A tyrosine, set in a loop just ahead of three consecutive aspartates, was the landmark of a largely acidic site on the target, a DUF3052 domain-containing protein from Actinomycetaceae. The starting design was a helical minibinder of 71 residues. Every structure and binding outcome here was computed, with no measurement behind it.

Target: MSGSTAGEAYGFTQGAIVQEFGYDDDVAFELREGIETATGVELEDEDYRGAADGVLAWWRSDDGDVDDLTDYLVDVAASLDSDGAVVWLVVPAAREKLHVPTDDVNDAAKTAGMSVTRSMGVGVHWTAYRVTVSRSR

Starting binder: MSEEELSESERNRLRKVNRRRILKELFTAEERKRIFRKFLPQELGELFRLVEEGGMSEEEFRRKVKRLLAQ

The predicted pose of the binder on its target:
């Protein structure tokens, strides 16, 4: 297999600048590696101040409540300034101690002016949600 | 049950904030990219735990990480 299937499944393409938020020692290395393989570019960290084509954001239930998650989504979405930008919010799967309920993700996204358009498993420990801006213009 | 000054959740949040502070203060953005590429997240976590448990100072952590990046 030449290209990374994980990176392509997340909609990241060659040359895309992806900013990562919420990195810690529990993140799924293969997802990070897969995205970097698909883009050919190292992920930017939270200090990046340029334009980004997408966001990879990690969030656990001990990072805050649903109001904090709403604020987090507003902040990471504000980093994007291109049409078609992709936000992936990655939370611990339902079986995990730090699980984030799907209803909280949906509620936070809605409050932030966004909507969840896809979900998929990342290994056995994480669930990834694709979150997009709810714009009709 | 004894009185707690901080919950487990609050301690975990502060730990994460402090790890990000250390990376930001001790390394350039380019060095941080190299760190995240060089180390598996668990390996980096082990190094941070040495600092957190008092087995290594932040300056010793900086020197050790820079040495490992040079290899």
């Amino acid at each position: 297999m030449s290209g990374s299937t994980a990176g392509e499944a997340y909609g990241f393409t060659q040359g895309a600048i992806v900013q990562e938020f919420g990195y810690d020692d529990d993140v799924a290395f293969e997802l990070r590696e897969g995205i970097e393989t698909a883009t050919g570019v190292e992920l930017e960290d939270e200090d990046y101040r340029g334009a980004a084509d997408g966001v990879l954001a990690w969030w656990r239930s001990d990072d805050g409540d649903v109001d904090d998650l709403t604020d987090y989504l507003v902040d990471v979405a504000a980093s994007l300034d291109s049409d078609g930008a992709v936000v992936w919010l990655v939370v611990p799967a339902a079986r995990e101690k730090l699980h984030v309920p799907t209803d909280d993700v949906n509620d936070a996204a809605k409050t932030a002016g966004m909507s969840v358009t896809r979900s998929m498993g990342v290994g056995v420990h994480w669930t990834a949600y694709r979150v997009t801006v709810s714009r009709s213009r | 049950m004894s009185e707690e000054e901080l919950s487990e959740s609050e301690r975990n949040r502060l730990r994460k904030v402090n790890r990000r502070r250390i990376l930001k203060e001790l390394f350039t953005a380019e060095e941080r990219k190299r760190i995240f590429r060089k180390f598996l997240p668990q390996e980096l976590g082990e190094l941070f735990r040495l600092v957190e448990e008092g087995g290594m100072s932040e300056e010793e952590f900086r020197r050790k990480v820079k040495r490992l990046l040079a290899q």

## Step 1: R13P+K16N+R32K

The binder bearing R13P+K16N+R32K was predicted to underperform the starting design. In helix 1, Arg13 had grazed the target, while Lys16 had formed salt bridges with target Asp62 and Asp63. In helix 2, Arg32 had paired with target Asp45 and Asp47. The variant could not be placed reliably, so lost charge and a proline-disturbed helix were only possible causes.

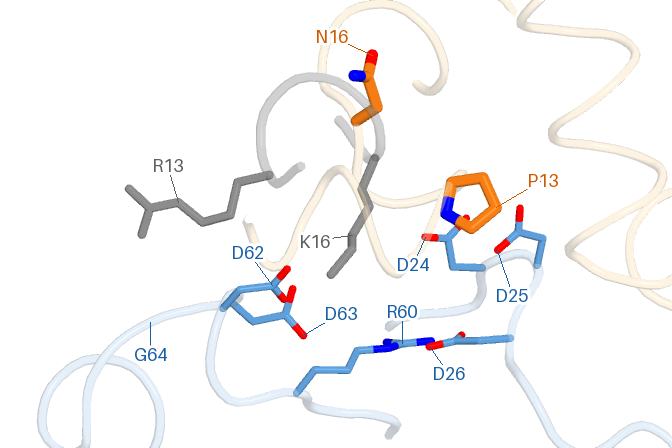
K16N and R13P overlaid on the earlier pose near target Asp24, Asp62 and Asp63, with old side chains gray, new ones orange and target residues blue. Only one of the repeated predictions is pictured each time, with dashes for its possible hydrogen bonds; the description keeps to bonds found in a majority of the models.

## Step 2: P41R

P41R was unfavorable for predicted binding. The binder's Pro41, in helix 3, had nestled against target Tyr23, Asp25, Val27 and Phe29. No dependable pose emerged with arginine, whose long, charged chain probably suited this partly nonpolar spot less than a compact ring.

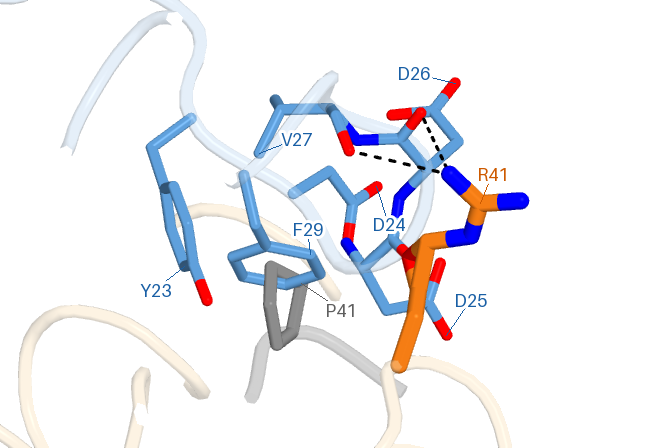
P41R beside target Tyr23, Asp25, Val27 and Phe29.

## Step 3: R13V+R15K+R37V

R13V+R15K+R37V produced looser predicted binding than the running best. Beyond Arg13's light touch, binder Arg15 had paired with target Asp24, and binder Arg37 with target Glu42. The new contacts were uncertain, but shedding two positive charges plausibly weakened attraction to the acidic surface.

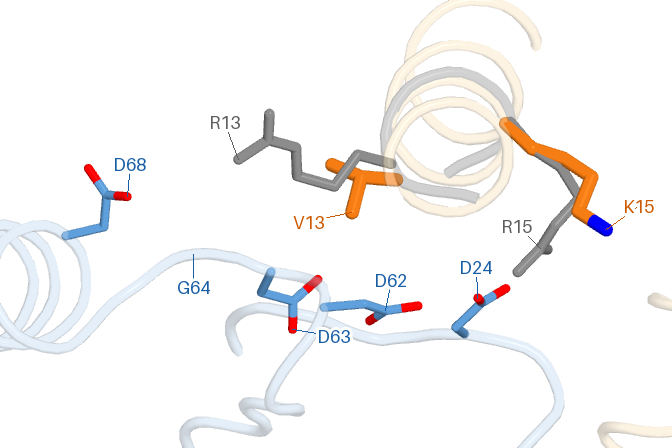
R13V and R15K overlaid on the earlier pose near target Asp24, Asp62 and Asp63.

## Step 4: K16Q+R32H+R49K

The K16Q+R32H+R49K variant was predicted to bind worse. Glutamine and mostly neutral histidine were unlikely to preserve the salt bridges of binder Lys16 and Arg32, while lysine shortened helix 3's Arg49, a partner of target Asp25. No trustworthy complex was available to clarify their roles.

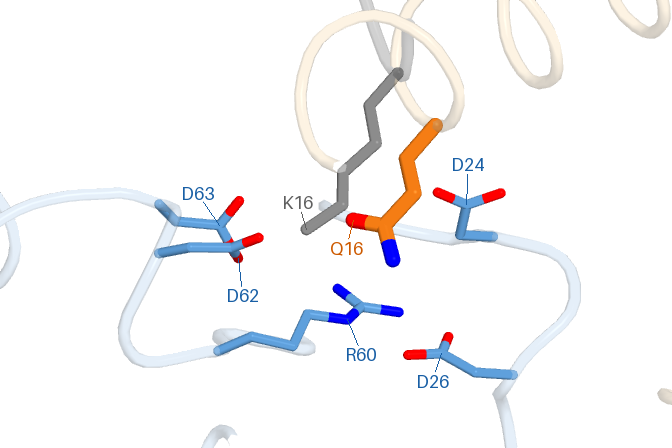
K16Q near target Asp24, Arg60, Asp62 and Asp63.

## Step 5: R15F+L44K

For R15F+L44K, the computed affinity declined. Phenylalanine could not replace binder Arg15's salt bridge to target Asp24, and lysine put a charge where helix 3's Leu44 had brushed target Tyr23. Either might have hurt, and the pose was unresolved.

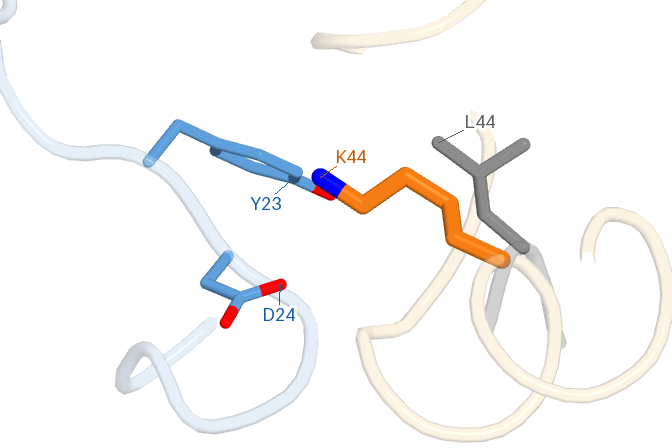
L44K overlaid on the earlier pose beside target Tyr23 and Asp24.

## Step 6: E8W+R13Y+L40F

E8W+R13Y+L40F disfavored binding in the model. Bulky aromatics replaced binder Glu8, which had paired with target Lys97, the lightly engaged Arg13, and the loop residue Leu40, which had rested on target Phe29. Without a reliable pose, the cause stayed unclear. The starting design remained the running best.

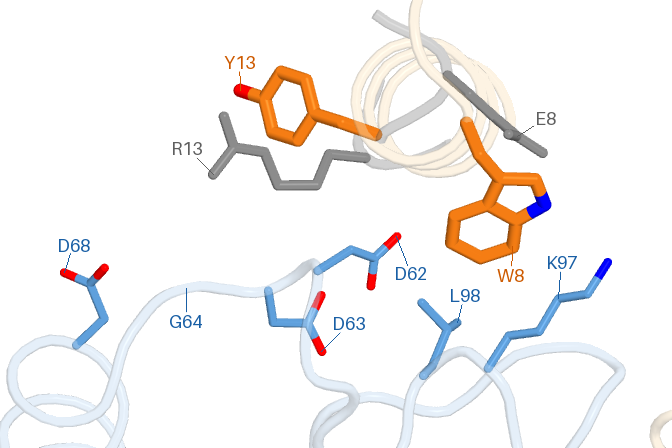
R13Y and E8W near target Asp62, Asp63 and Lys97.

## Step 7: N12R+K16R+G54A

The binder bearing N12R+K16R+G54A outperformed the running best in the prediction. In helix 1, Arg12 turned asparagine's hydrogen bond with target Asp62 into a salt bridge. Binder Arg16 gave up target Asp62, kept Asp63 and Asp24, and lay against Arg60 despite their like charges. Binder Arg15 also gained a bridge to target Asp25, while the loop residue Ala54 made no lasting contact. Arginine's broad guanidinium group plausibly suited the clustered carboxylates, though no edit was isolated. All three were carried forward.

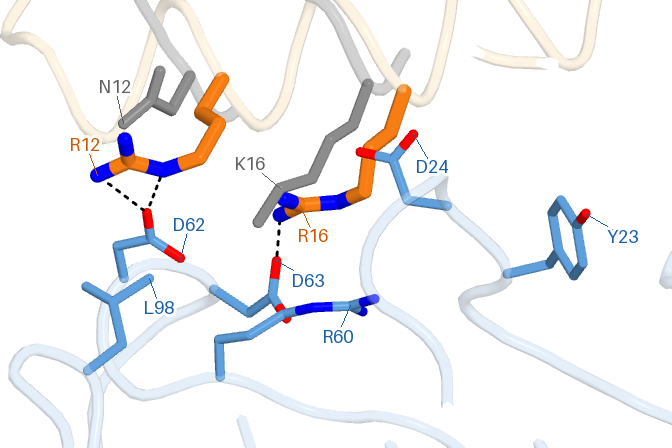
K16R and N12R near target Asp24, Arg60, Asp62 and Asp63.

## Step 8: R16K+P41R+K66E

R16K+P41R+K66E was strongly unfavorable for predicted binding, and no clear pose emerged. It undid the binder's new Arg16 and repeated the Pro41 replacement that had hurt alone. Lys66, in helix 4, had not engaged the target, although reversing its charge might have weakened long-range attraction.

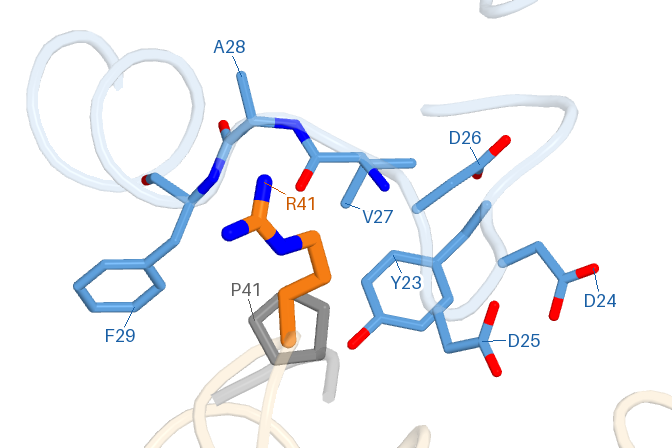
P41R overlaid on the earlier pose beside target Tyr23, Asp25, Val27 and Phe29.

## Step 9: L40T

L40T produced looser predicted binding. Threonine still touched target Phe29, and binder Ser9 and Arg13 gained hydrogen bonds to the target's backbone. However, binder Arg32 lost its bridge to target Asp47, and binder Arg16 and Leu44 lost their packing against target Arg60 and Tyr23, respectively. The shorter, polar side chain may have changed how the binder sat.

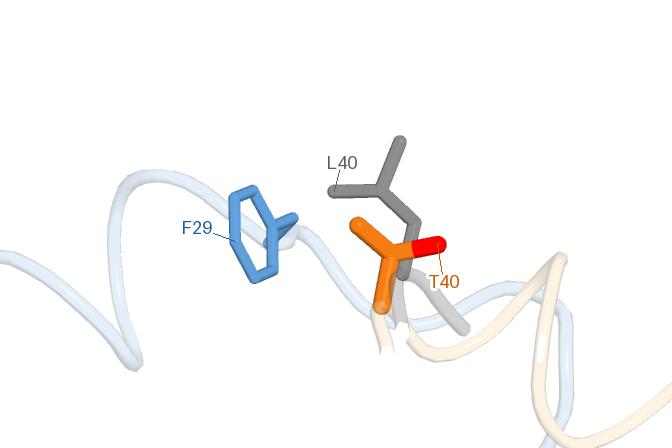
L40T against target Phe29.

## Step 10: Q42F+G45D+R49I

The Q42F+G45D+R49I variant was predicted to bind far worse. All three helix 3 positions had faced target Asp25, with Gln42 and Gly45 skimming it and Arg49 forming a salt bridge. The variant's placement was uncertain, but removing that bridge while adding an acid nearby probably turned attraction into repulsion.

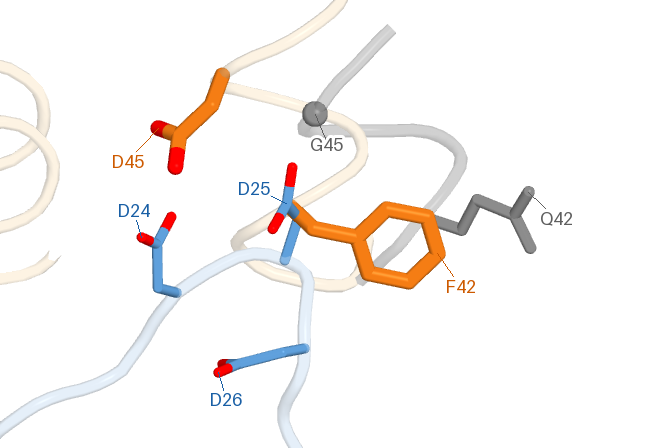
Q42F and G45D overlaid on the earlier pose near target Asp24, Asp25 and Asp26.

## Step 11: F36K+F48L

For F36K+F48L, the computed affinity improved. In helix 2, Lys36 kept phenylalanine's packing against target Tyr23 and also reached target Arg32. Lysine's methylene chain can lie along a ring while leaving its charge exposed. Binder position 48 had no stable target contact before or after, but might have acted through the fold. Elsewhere, binder Arg13 settled against target Asp63, binder Glu30 approached the like-charged target Glu42, and binder Arg15 lost target Asp25. Both edits were kept, with the credit unresolved.

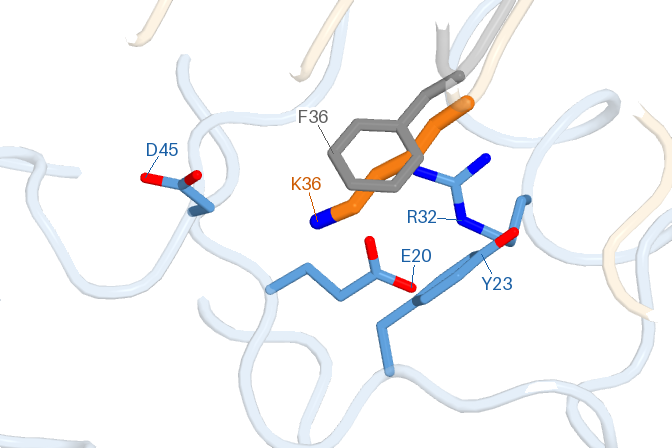
F36K among target Glu20, Tyr23, Arg32 and Asp45.

## Step 12: R12W+R32N+Q42N

R12W+R32N+Q42N strongly disfavored modelled binding, leaving no credible pose. Binder Arg12 had bridged to target Asp62, and binder Arg32 to target Asp45 and Asp47. Losing those charges seemed a likelier cause than shortening the marginally involved Gln42.

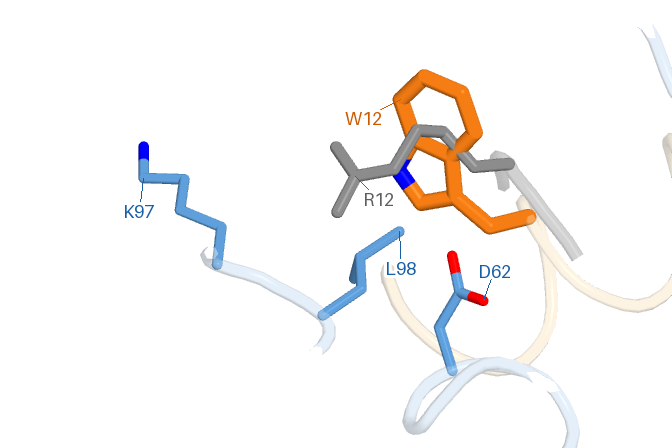
R12W near target Asp62, Lys97 and Leu98.

## Step 13: R16Y+K33Y+K36F

The binder bearing R16Y+K33Y+K36F fell far below the running best in the prediction. Aromatics replaced Arg16, which had bridged target Asp62 and Asp63, Lys33, which had bridged target Glu44, and Lys36, which had lain on target Tyr23. The new contacts could not be established, but removing three positive charges was a plausible explanation.

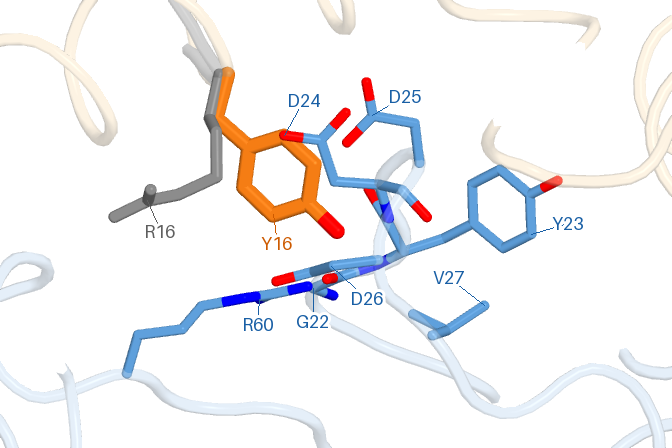
R16Y overlaid on the earlier pose near target Tyr23, Asp24 and Arg60.

## Step 14: V17P

V17P was favorable for predicted binding. Neither valine nor proline at this helix 1 position held a target contact, so the effect was presumably indirect. Binder Arg20 gained a salt bridge to target Glu46, binder Glu30 left the like-charged target Glu42, and binder Leu44 lost touch with target Tyr23. Proline usually strains a helix, but here a small bend may have repositioned Arg20. The edit was carried forward.

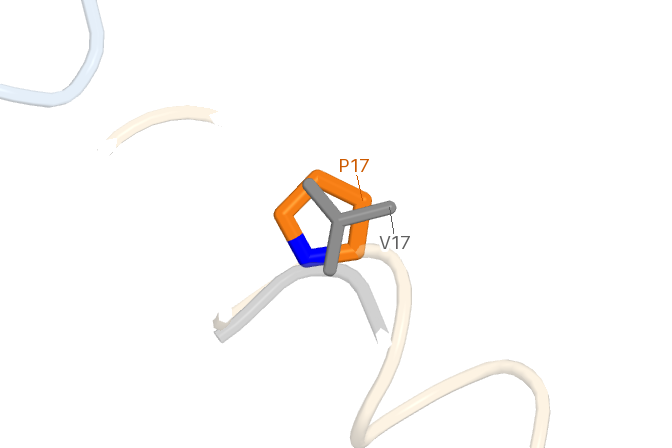
V17P, with no target residue near enough to be drawn.

## Step 15: L40K+P41L

L40K+P41L produced much looser predicted binding, with no reliable placement. Both original residues had packed against target Phe29. The earlier result with P41R made the loss of Pro41 the stronger suspect, although lysine could not be cleared.

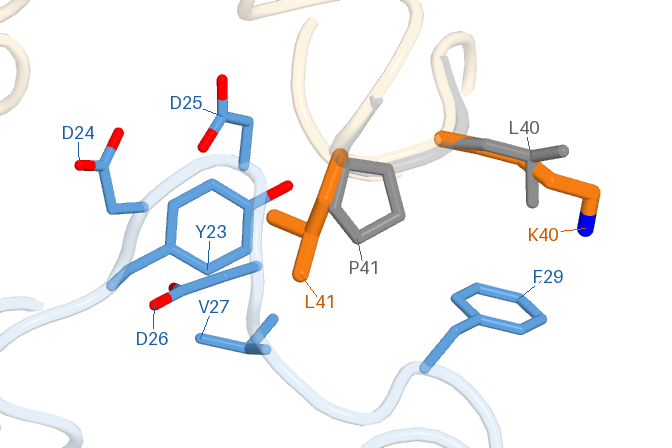
P41L and L40K overlaid on the earlier pose near target Tyr23, Val27 and Phe29.

## Step 16: L40R

The L40R variant was predicted to bind about as well as the running best. Arginine lay against target Phe29 as leucine had, suggesting that its long aliphatic stem supplied packing that threonine could not match. The binder kept Leu40.

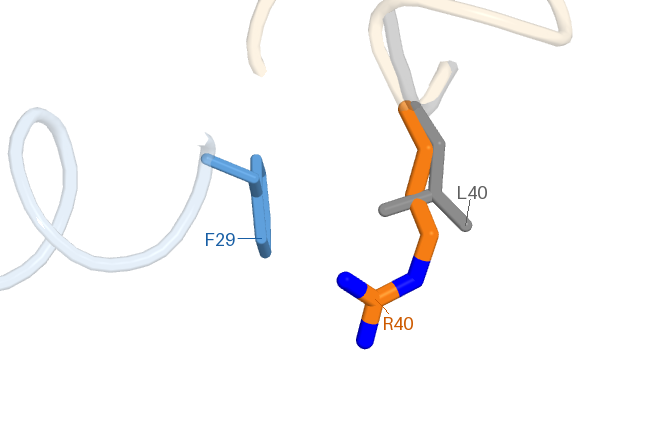
L40R against target Phe29.

## Step 17: R20K+K24L

For R20K+K24L, the computed affinity held steady. In helix 1, Lys20 preserved the packing and salt bridge with target Glu46. Binder Leu24 still touched target Asp47, losing that bridge but also removing a like charge near target Arg49. Those effects may have cancelled. Neither edit was kept.

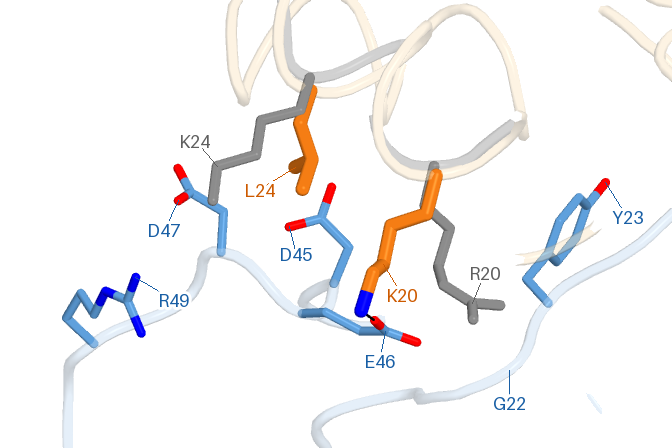
R20K and K24L near target Glu46, Asp47 and Arg49.

## Step 18: K36R+R49E+S57D

K36R+R49E+S57D strongly disfavored modelled binding. Binder Arg36 stayed on target Tyr23 and gained bridges to Glu20 and Glu46, but binder Glu49 now confronted target Asp25 with a like charge. The loop residue Asp57 added negative charge without a steady contact. Repulsion probably outweighed the new bridges.

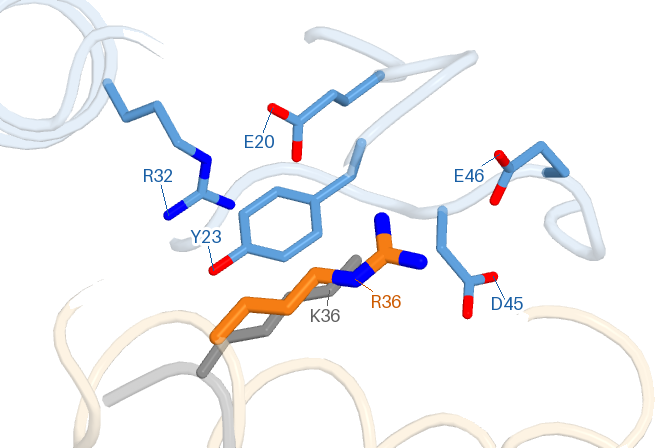
K36R among target Glu20, Tyr23, Arg32 and Glu46.

## Step 19: R16D+R32N+R49G

The binder bearing R16D+R32N+R49G was predicted to underperform the running best by a wide margin. Together, these arginines had bridged target Asp24, Asp25, Asp45, Asp47, Asp62 and Asp63. No convincing pose remained, plausibly because three helices each lost an anchor and binder Asp16 introduced an acid among acids.

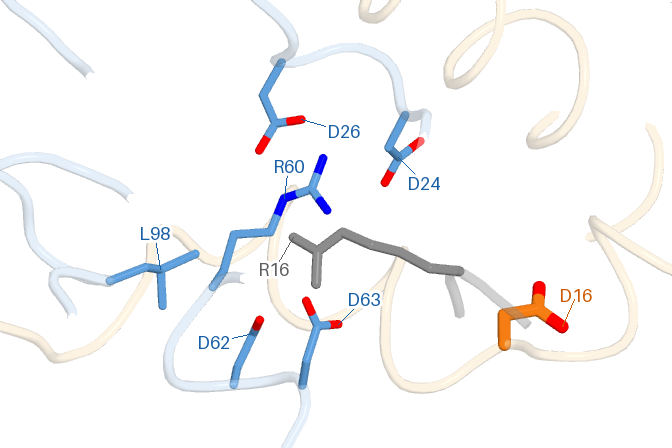
R16D overlaid on the earlier pose near target Asp24, Asp62 and Asp63.

## The resulting design

The overall best came from step 14. It carried N12R+K16R+V17P+F36K+F48L+G54A and was predicted to bind far better than the start, with a confidently modelled interface.

Final binder: MSEEELSESERRRLRRPNRRRILKELFTAEERKRIKRKFLPQELGELLRLVEEAGMSEEEFRRKVKRLLAQ

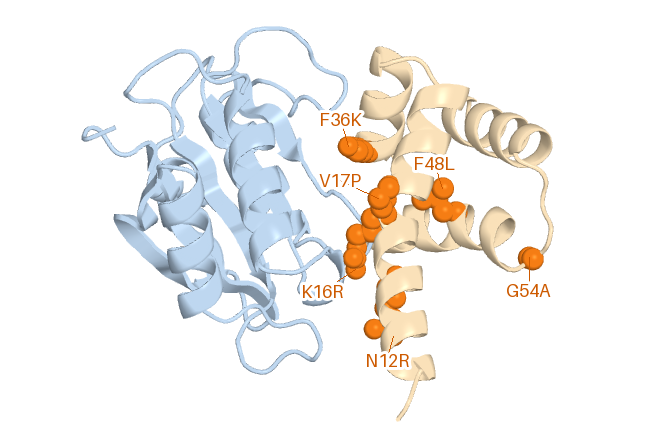
The final complex, with the target pale blue, the binder pale orange and side chains that differ from the start as orange spheres.

## What this target wanted

The predictions favored positive side chains spread across three helices. In helix 1, Arg16 engaged target Asp24, Asp62 and Asp63, supported by binder Arg15 and Arg19 at the aspartate loop and by arginine or lysine at position 20, opposite target Glu46. Binder Arg12 arrived with an improvement, though its bridge was not among the final contacts. In helix 2, Arg32, Lys33 and Arg37 met the target's acids from Glu42 to Asp47, and in helix 3, Arg49 paired with target Asp25.

At the target's Tyr23 and Phe29, the predictions favored a compact proline at binder position 41, leucine or arginine at 40, and lysine at 36, as introduced alongside Leu48. Away from the interface, they favored Pro17. They disfavored replacing Pro41, shortening Leu40 to threonine, and combinations that stripped charge from binder positions 16, 32 or 49 or placed acids opposite the target's aspartates.